# Changing a nanobody against a CBS domain protein

The target is a CBS domain protein from Rhodospirillales: MRVAEIMTRDVHFLSPDASVQQAARLMAELDVGALPVGEAADLRGILTDRDVLIRVVAQGRDPATTPVAAVMSSDVLTCTGEEPVEAVLLRMESRQVRRVPVLEEGRVVGMLGARAILAVAGKAAADDGGPGGRGPLR

The starting nanobody, numbered sequentially along its chain, is: EVQLVESGGGLVQAGGSLRLSCVASGILLKNHVMAWYRQPPGNERDWVATIGDRRSVYADSVKGRFTVSRDNAKNTLYLQMNSLEPEDTATYYCWDTELGIWGQGTLVTVSS

This is the structural model for those sequences.
Amino acid sequence: MRVAEIMTRDVHFLSPDASVQQAARLMAELDVGALPVGEAADLRGILTDRDVLIRVVAQGRDPATTPVAAVMSSDVLTCTGEEPVEAVLLRMESRQVRRVPVLEEGRVVGMLGARAILAVAGKAAADDGGPGGRGPLR
Amino acid sequence: EVQLVESGGGLVQAGGSLRLSCVASGILLKNHVMAWYRQPPGNERDWVATIGDRRSVYADSVKGRFTVSRDNAKNTLYLQMNSLEPEDTATYYCWDTELGIWGQGTLVTVSS
């Protein structure tokens, strides 16, 4: 199964100038732990709920006045739509990330979440009657 | 300066076995997600297997027949290929999935 078959195509971006509080609210509304920063044609970074905890809350910074750009990660793990989802899951585990932007020709065309990969793996195992699926990532 | 060199390819009859090696320099294989790909004559590269820190995943076409492993002391990635079929004929490449670096490839030919 390839990334393009299960990726979310409706991608929501954070502005680098948005506050961390706005970012956290959007994460809560969308029920996601990470959002890409920038635009589809200009991926600038990624911000995770762990980044907010470690880089904002633990540092005593005010989420209402701290811009996303100040605390985002610019070294973003990405994948392409043609990659096997199982192989990308191993890369996500190695880098300890749960959501990965999907790029085609330098443009973000989707997001891949570990939840979606594990849901498909659970369906495949049930259909085959084979080994149990992997536990979901929270 | 990272370099991946595959070896162990050759001619084998259907039903036979081969073990491919990929020797790495400039990286520690233990820390990287590594993969095997193959390119059948006249076709695109197809994914074979990926080895992570704690587990490995395989393409359906090779599952149960191929095993990927590594030897940290030799900084070497292996692909054990059993029950070979003519459809397994390809040039096999190792790939560092994080750095995007390919080896030069080793040819495997499976005769009927």
């Amino acid at each position: 199964m390839r990334v393009a078959e299960i990726m979310t195509r409706d991608v929501h971006f954070l502005s680098p100038d948005a506050s961390v509080q706005q970012a956290a609210r959007l994460m809560a509304e969308l029920d996601v732990g990470a959002l890409p920063v920038g635009e589809a044609a200009d991926l600038r970074g990624i911000l995770t709920d762990r980044d907010v905890l470690i880089r904002v809350v633990a540092q005593g910074r005010d989420p209402a006045t701290t811009p996303v750009a100040a605390v985002m990660s610019s070294d973003v793990l990405t994948c392409t739509g043609e990659e096997p989802v199982e192989a990308v899951l191993l890369r996500m585990e190695s880098r300890q990330v749960r959501r990965v932007p999907v790029l085609e020709e330098g443009r973000v065309v989707g997001m891949l979440g570990a939840r979606a990969i594990l849901a498909v793996a659970g369906k495949a195992a049930a259909d085959d009657g084979g080994p149990g699926g992997r536990g979901p990532l929270r | 300066e990272v370099q991946l060199v595959e070896s162990g390819g050759g001619l084998v009859q259907a039903g036979g076995s081969l073990r491919l090696s990929c020797v790495a320099s400039g990286i520690l294989l233990k820390n990287h997600v590594m993969a095997w790909y193959r390119q059948p004559p006249g076709n695109e590269r197809d994914w074979v297997a990926t080895i992570g820190d704690r587990r490995s995943v395989y393409a359906d076409s090779v599952k149960g027949r191929f095993t990927v492993s590594r030897d940290n002391a030799k900084n070497t990635l292996y692909l054990q290929m059993n029950s070979l079929e003519p459809e397994d004929t390809a040039t096999y490449y190792c790939w560092d999935t994080e750095l995007g670096i390919w080896g030069q490839g080793t040819l495997v030919t499976v005769s009927s």

All structures and outcomes here come from computation, with nothing measured in the lab.

The first mutant puts serine in place of Glu98, in the binder's CDR3 loop, and ranks lower than the starting design. A negative charge gives way to a small hydroxyl side chain. Neither version can be placed reliably on the target, so contacts cannot explain the drop. The starting design remains the incumbent, the best so far and the base for the next change.

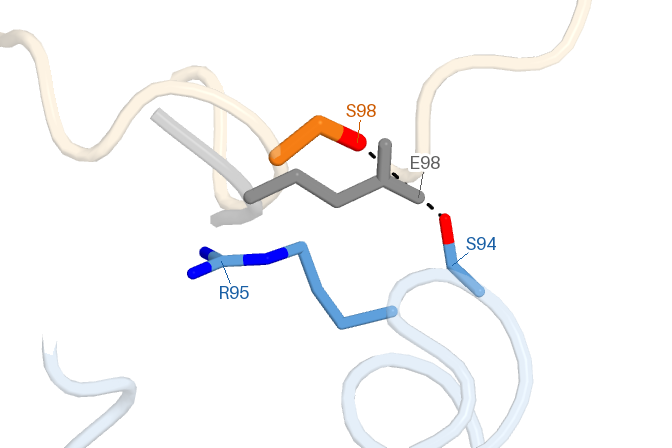
Serine in place of Glu98 near target Ser94 and Arg95, with the old binder overlaid on the new pose, the old side chain gray, the new one orange and target residues blue. In every panel, a dashed line is a polar contact in that particular model; the text counts only contacts that most of the models share.

Next come aspartate in place of Asn31 in CDR1 and lysine in place of Leu99 in CDR3. The pair is expected to help, and both changes enter the incumbent. The nanobody now has a credible position on the target, although neither new residue keeps a steady contact there. The effect of the added charges may be indirect, and neither change can be credited alone.

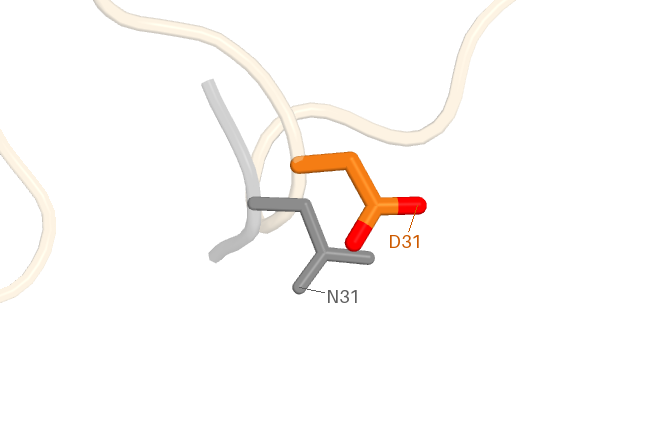
Aspartate in place of Asn31, with no target residue close enough to draw.

With isoleucine in place of both Thr50 in CDR2 and Thr97 in CDR3, the nanobody is predicted to bind far worse. In the incumbent, Thr50 rests against Ala87 and Leu90 on a target helix, while Thr97 lies against the target's Arg91. The mutant has no dependable placement. Isoleucine keeps threonine's branching but is bulkier and lacks the hydroxyl, which at least one of these sites may not tolerate.

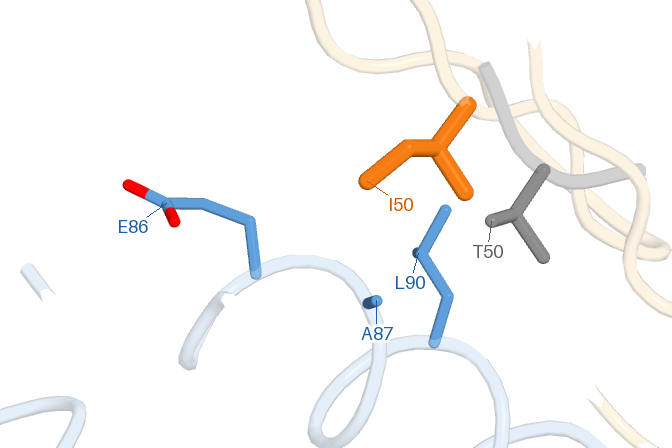
Isoleucine in place of Thr50, beside target Glu86, Ala87 and Leu90.

Alanine in place of Thr97, on its own, ranks far lower than the incumbent. The side chain that met target Arg91 shrinks to a methyl group, and the modelled complex becomes uncertain. Crowding is an unlikely cause here, so threonine's shape or its hydroxyl probably contributes something.

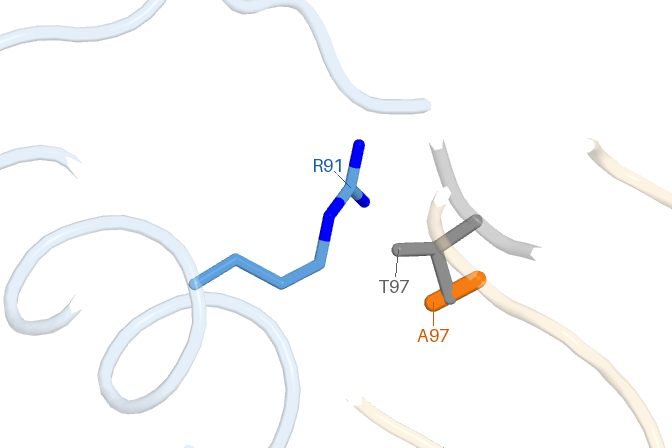
Alanine in place of Thr97, next to target Arg91.

Proline goes in place of both Val33 in CDR1 and Val57 in CDR2, a combination expected to hurt badly. Val33 had been touching target Arg91, and Val57 target Glu86 and Leu90, but now the binder's position is unclear. Proline restricts the backbone and removes its amide hydrogen, so either change could distort the binding surface. Both valines stay.

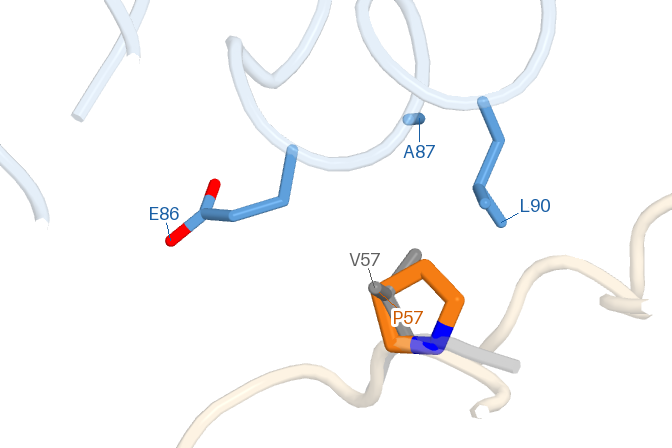
Proline in place of Val57, overlaid on the earlier pose near target Glu86, Ala87 and Leu90.

Lysine in place of Arg54, in CDR2, leaves the ranking about level. The arginine only grazes target Glu93, and the lysine keeps the positive charge without any lasting contact. Arginine's particular shape seems to matter little here, and the incumbent retains Arg54.

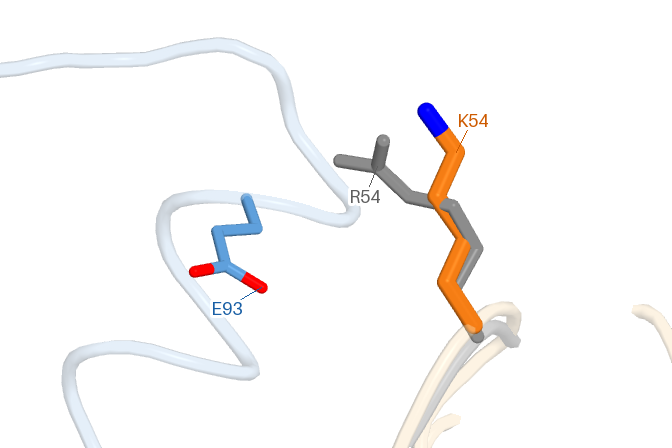
Lysine in place of Arg54, near target Glu93.

When lysine in place of Arg54 is joined by valine in place of its neighbour Arg55, the mutant ranks far lower. Arg55 had lain against target Leu90 and formed a salt bridge with target Glu93, and the mutant finds no convincing fit. Since the lysine alone made little difference, the valine is the likely cause. It is short and uncharged, whereas arginine offers a long stem for the leucine and a positive tip for the glutamate.

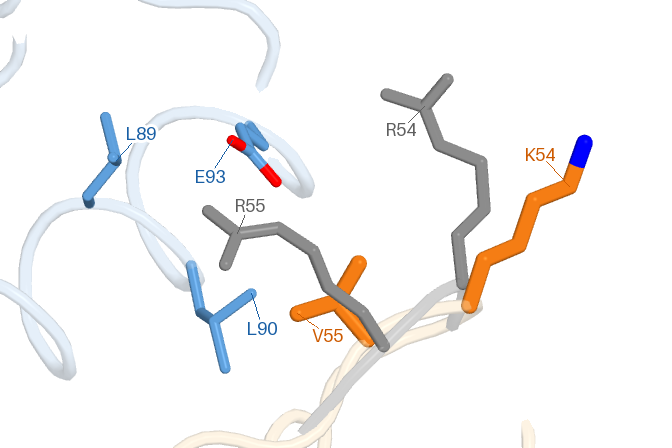
Valine in place of Arg55 and lysine in place of Arg54, overlaid on the earlier pose near target Leu89, Leu90 and Glu93.

Glutamate in place of Thr97 is predicted to make binding much worse. An acid beside target Arg91 might look like a ready salt bridge, but threonine's contact gives way to a complex that cannot be modelled with confidence. Together with the alanine result, this suggests that the site depends on the fit of a compact, branched side chain.

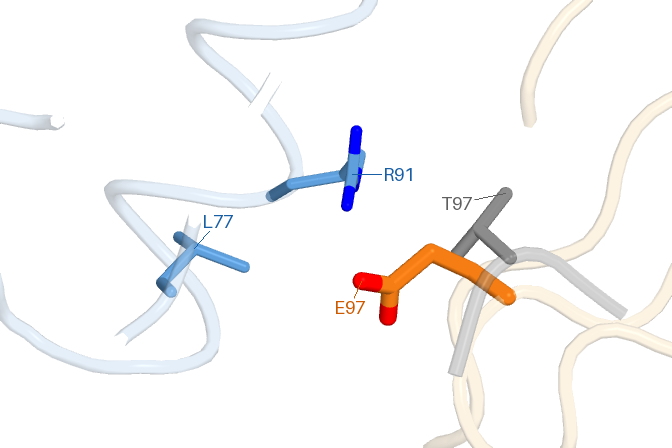
Glutamate in place of Thr97, overlaid on the earlier pose near target Leu77 and Arg91.

A mutant with leucine in place of Asp53, in CDR2, ranks higher and becomes the incumbent. Aspartate hardly reached target Ser94, while leucine settles against it. The gain plausibly comes from this closer packing, and perhaps from removing a negative charge not far from target Glu93.

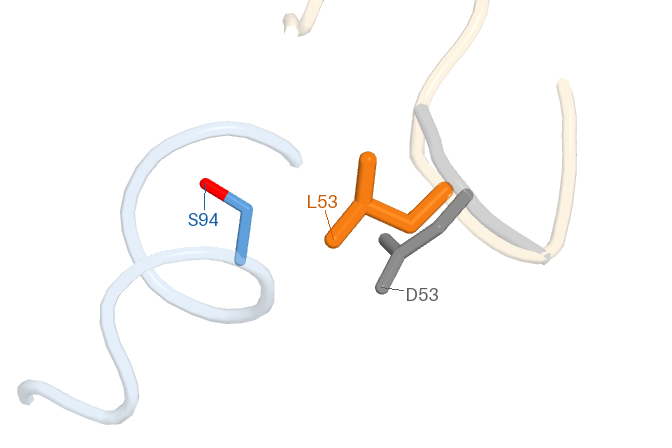
Leucine in place of Asp53, beside target Ser94.

Asparagine in place of Val33, together with leucine in place of Val57, is expected to hurt greatly. In the incumbent, both valines press on target Leu90, with Val33 also meeting Arg91 and Val57 meeting Glu86. The mutant has no trustworthy placement. Added polarity at one site or added bulk at the other could be responsible, and neither change is kept.

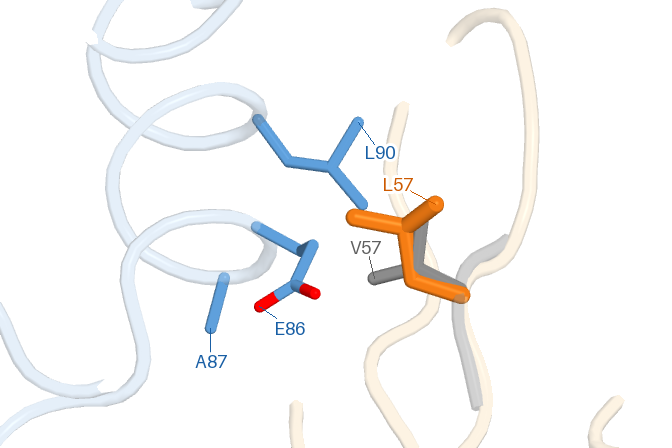
Leucine in place of Val57, overlaid on the earlier pose near target Glu86, Ala87 and Leu90.

Putting asparagine in place of Gly100, in CDR3, gives a design predicted to bind better, and the change is carried forward. Neither residue holds a contact with the target, but the binder's framework residue Trp47 now leans on target Glu86. Asparagine is less flexible than glycine and may adjust the loop and the way the nanobody sits, though the contacts do not establish this.

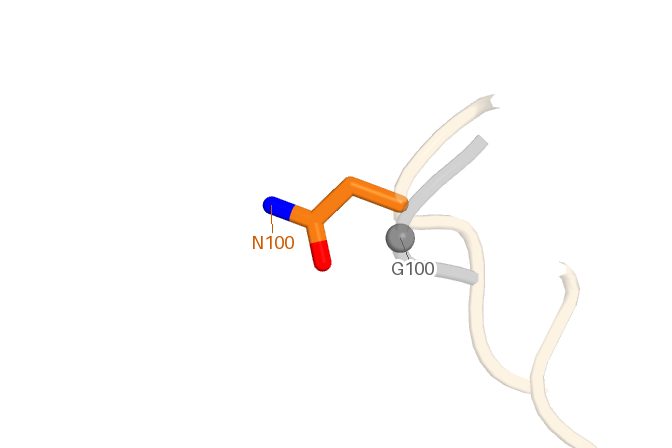
Asparagine in place of Gly100, with no target residue near enough to show.

Aspartate in place of Val33 ranks far below this new incumbent. It still meets target Arg91 and adds a hydrogen bond to target Ser94, but gives up valine's contact with Leu90. The binder's Thr50 also loses its contact with target Ala87. A hydrogen bond appears to be poor compensation for lost nonpolar packing and a charge brought near a leucine.

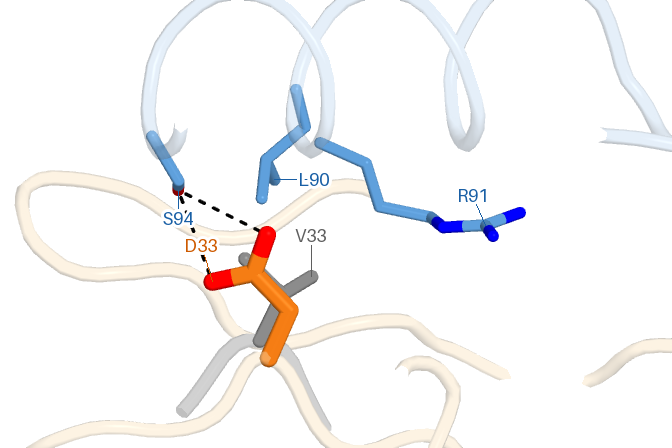
Aspartate in place of Val33, with target Leu90, Arg91 and Ser94.

With tyrosine in place of Arg55, predicted binding is far worse. The tyrosine lies against target Leu90 and Glu93 and hydrogen bonds to the latter, but the salt bridge is gone. Valine was also uncharged at this position, so both results point to the value of a positive charge facing Glu93.

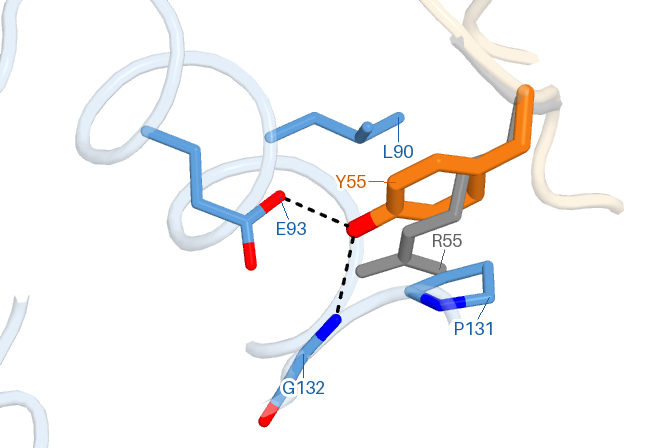
Tyrosine in place of Arg55, with the old binder overlaid on the new pose near target Leu90, Glu93, Pro131 and Gly132.

Threonine in place of Val33, paired with arginine in place of Ser56 in CDR2, ranks lower. Threonine, shaped much like valine, preserves the contacts with target Leu90 and Arg91 and adds a hydrogen bond to Ser94. Binder position 56 only brushes Leu90 before and after, while the binder's Glu98 gains a contact with target Arg95. These contacts do not explain the decline. A cost for polarity at position 33 would fit the aspartate and asparagine mutants, but the arginine may share the blame.

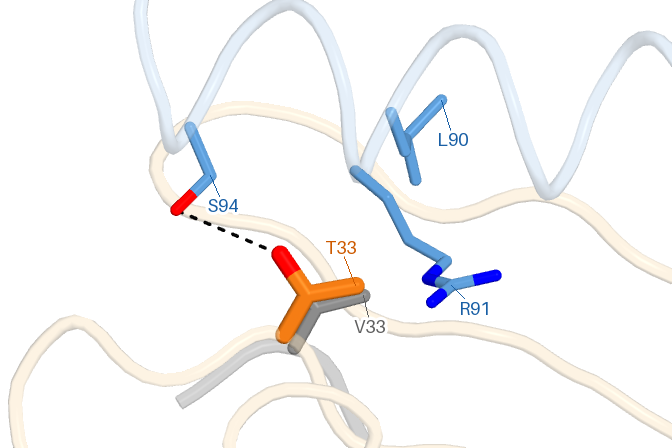
Threonine in place of Val33, with target Leu90, Arg91 and Ser94.

Leucine in place of both Ile51 and Gly52, in CDR2, is expected to hurt severely. The original residues make only glancing contact with target Leu90, yet the mutant's position on the target is unresolved. They may support the loop's shape, especially as glycine fits turns and tight spaces that leucine cannot, but the two effects cannot be separated.

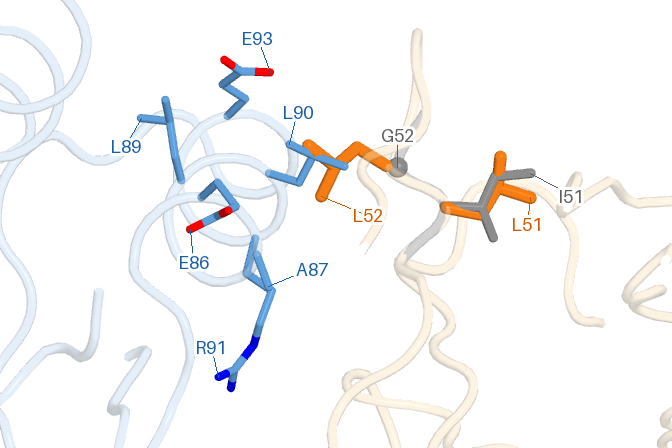
Leucine in place of Ile51 and Gly52, overlaid on the earlier pose near target Glu86, Ala87, Leu89, Leu90, Arg91 and Glu93.

The best design overall carries Asp31, Leu53, Lys99 and Asn100. It ranks far higher than the start, and its interface is predicted with moderate confidence.

Its sequence is: EVQLVESGGGLVQAGGSLRLSCVASGILLKDHVMAWYRQPPGNERDWVATIGLRRSVYADSVKGRFTVSRDNAKNTLYLQMNSLEPEDTATYYCWDTEKNIWGQGTLVTVSS

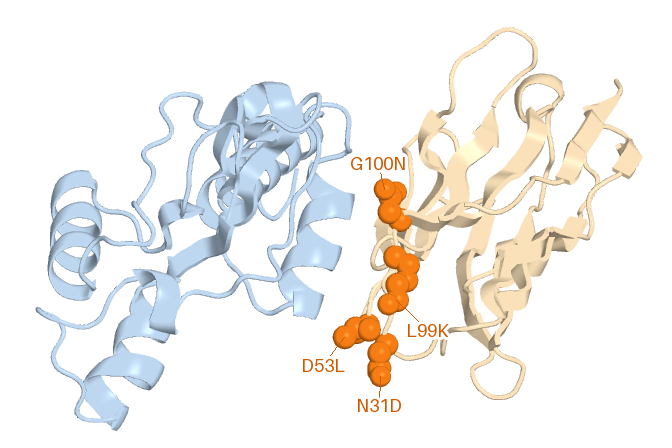
The whole final complex, with the target pale blue, the binder pale orange and side chains that differ from the start as orange spheres.

The predictions favor a binder that covers the target helix from Glu86 to Arg95, with compact nonpolar side chains around Leu90. The binder's Val33 and Val57 fill that role, while Thr50 meets target Ala87, Trp47 spans target Pro84, Glu86 and Ala87, and Thr97 fits against target Arg91. Leucine is preferred to aspartate at binder position 53, opposite target Ser94. Complementary charges complete the interface, with binder Arg55 bridging to target Glu93 and binder Glu98 to target Arg95. Away from direct contact, the predictions also favor keeping Asn100 and the pair of Asp31 and Lys99.

They argue against a charged or polar residue at binder position 33, an uncharged one at 55, and replacing Thr97 or Glu98. Paired prolines at 33 and 57 and paired leucines at 51 and 52 are also disfavored. In these models, a new hydrogen bond does not make up for losing the packing around target Leu90 or the salt bridge to Glu93.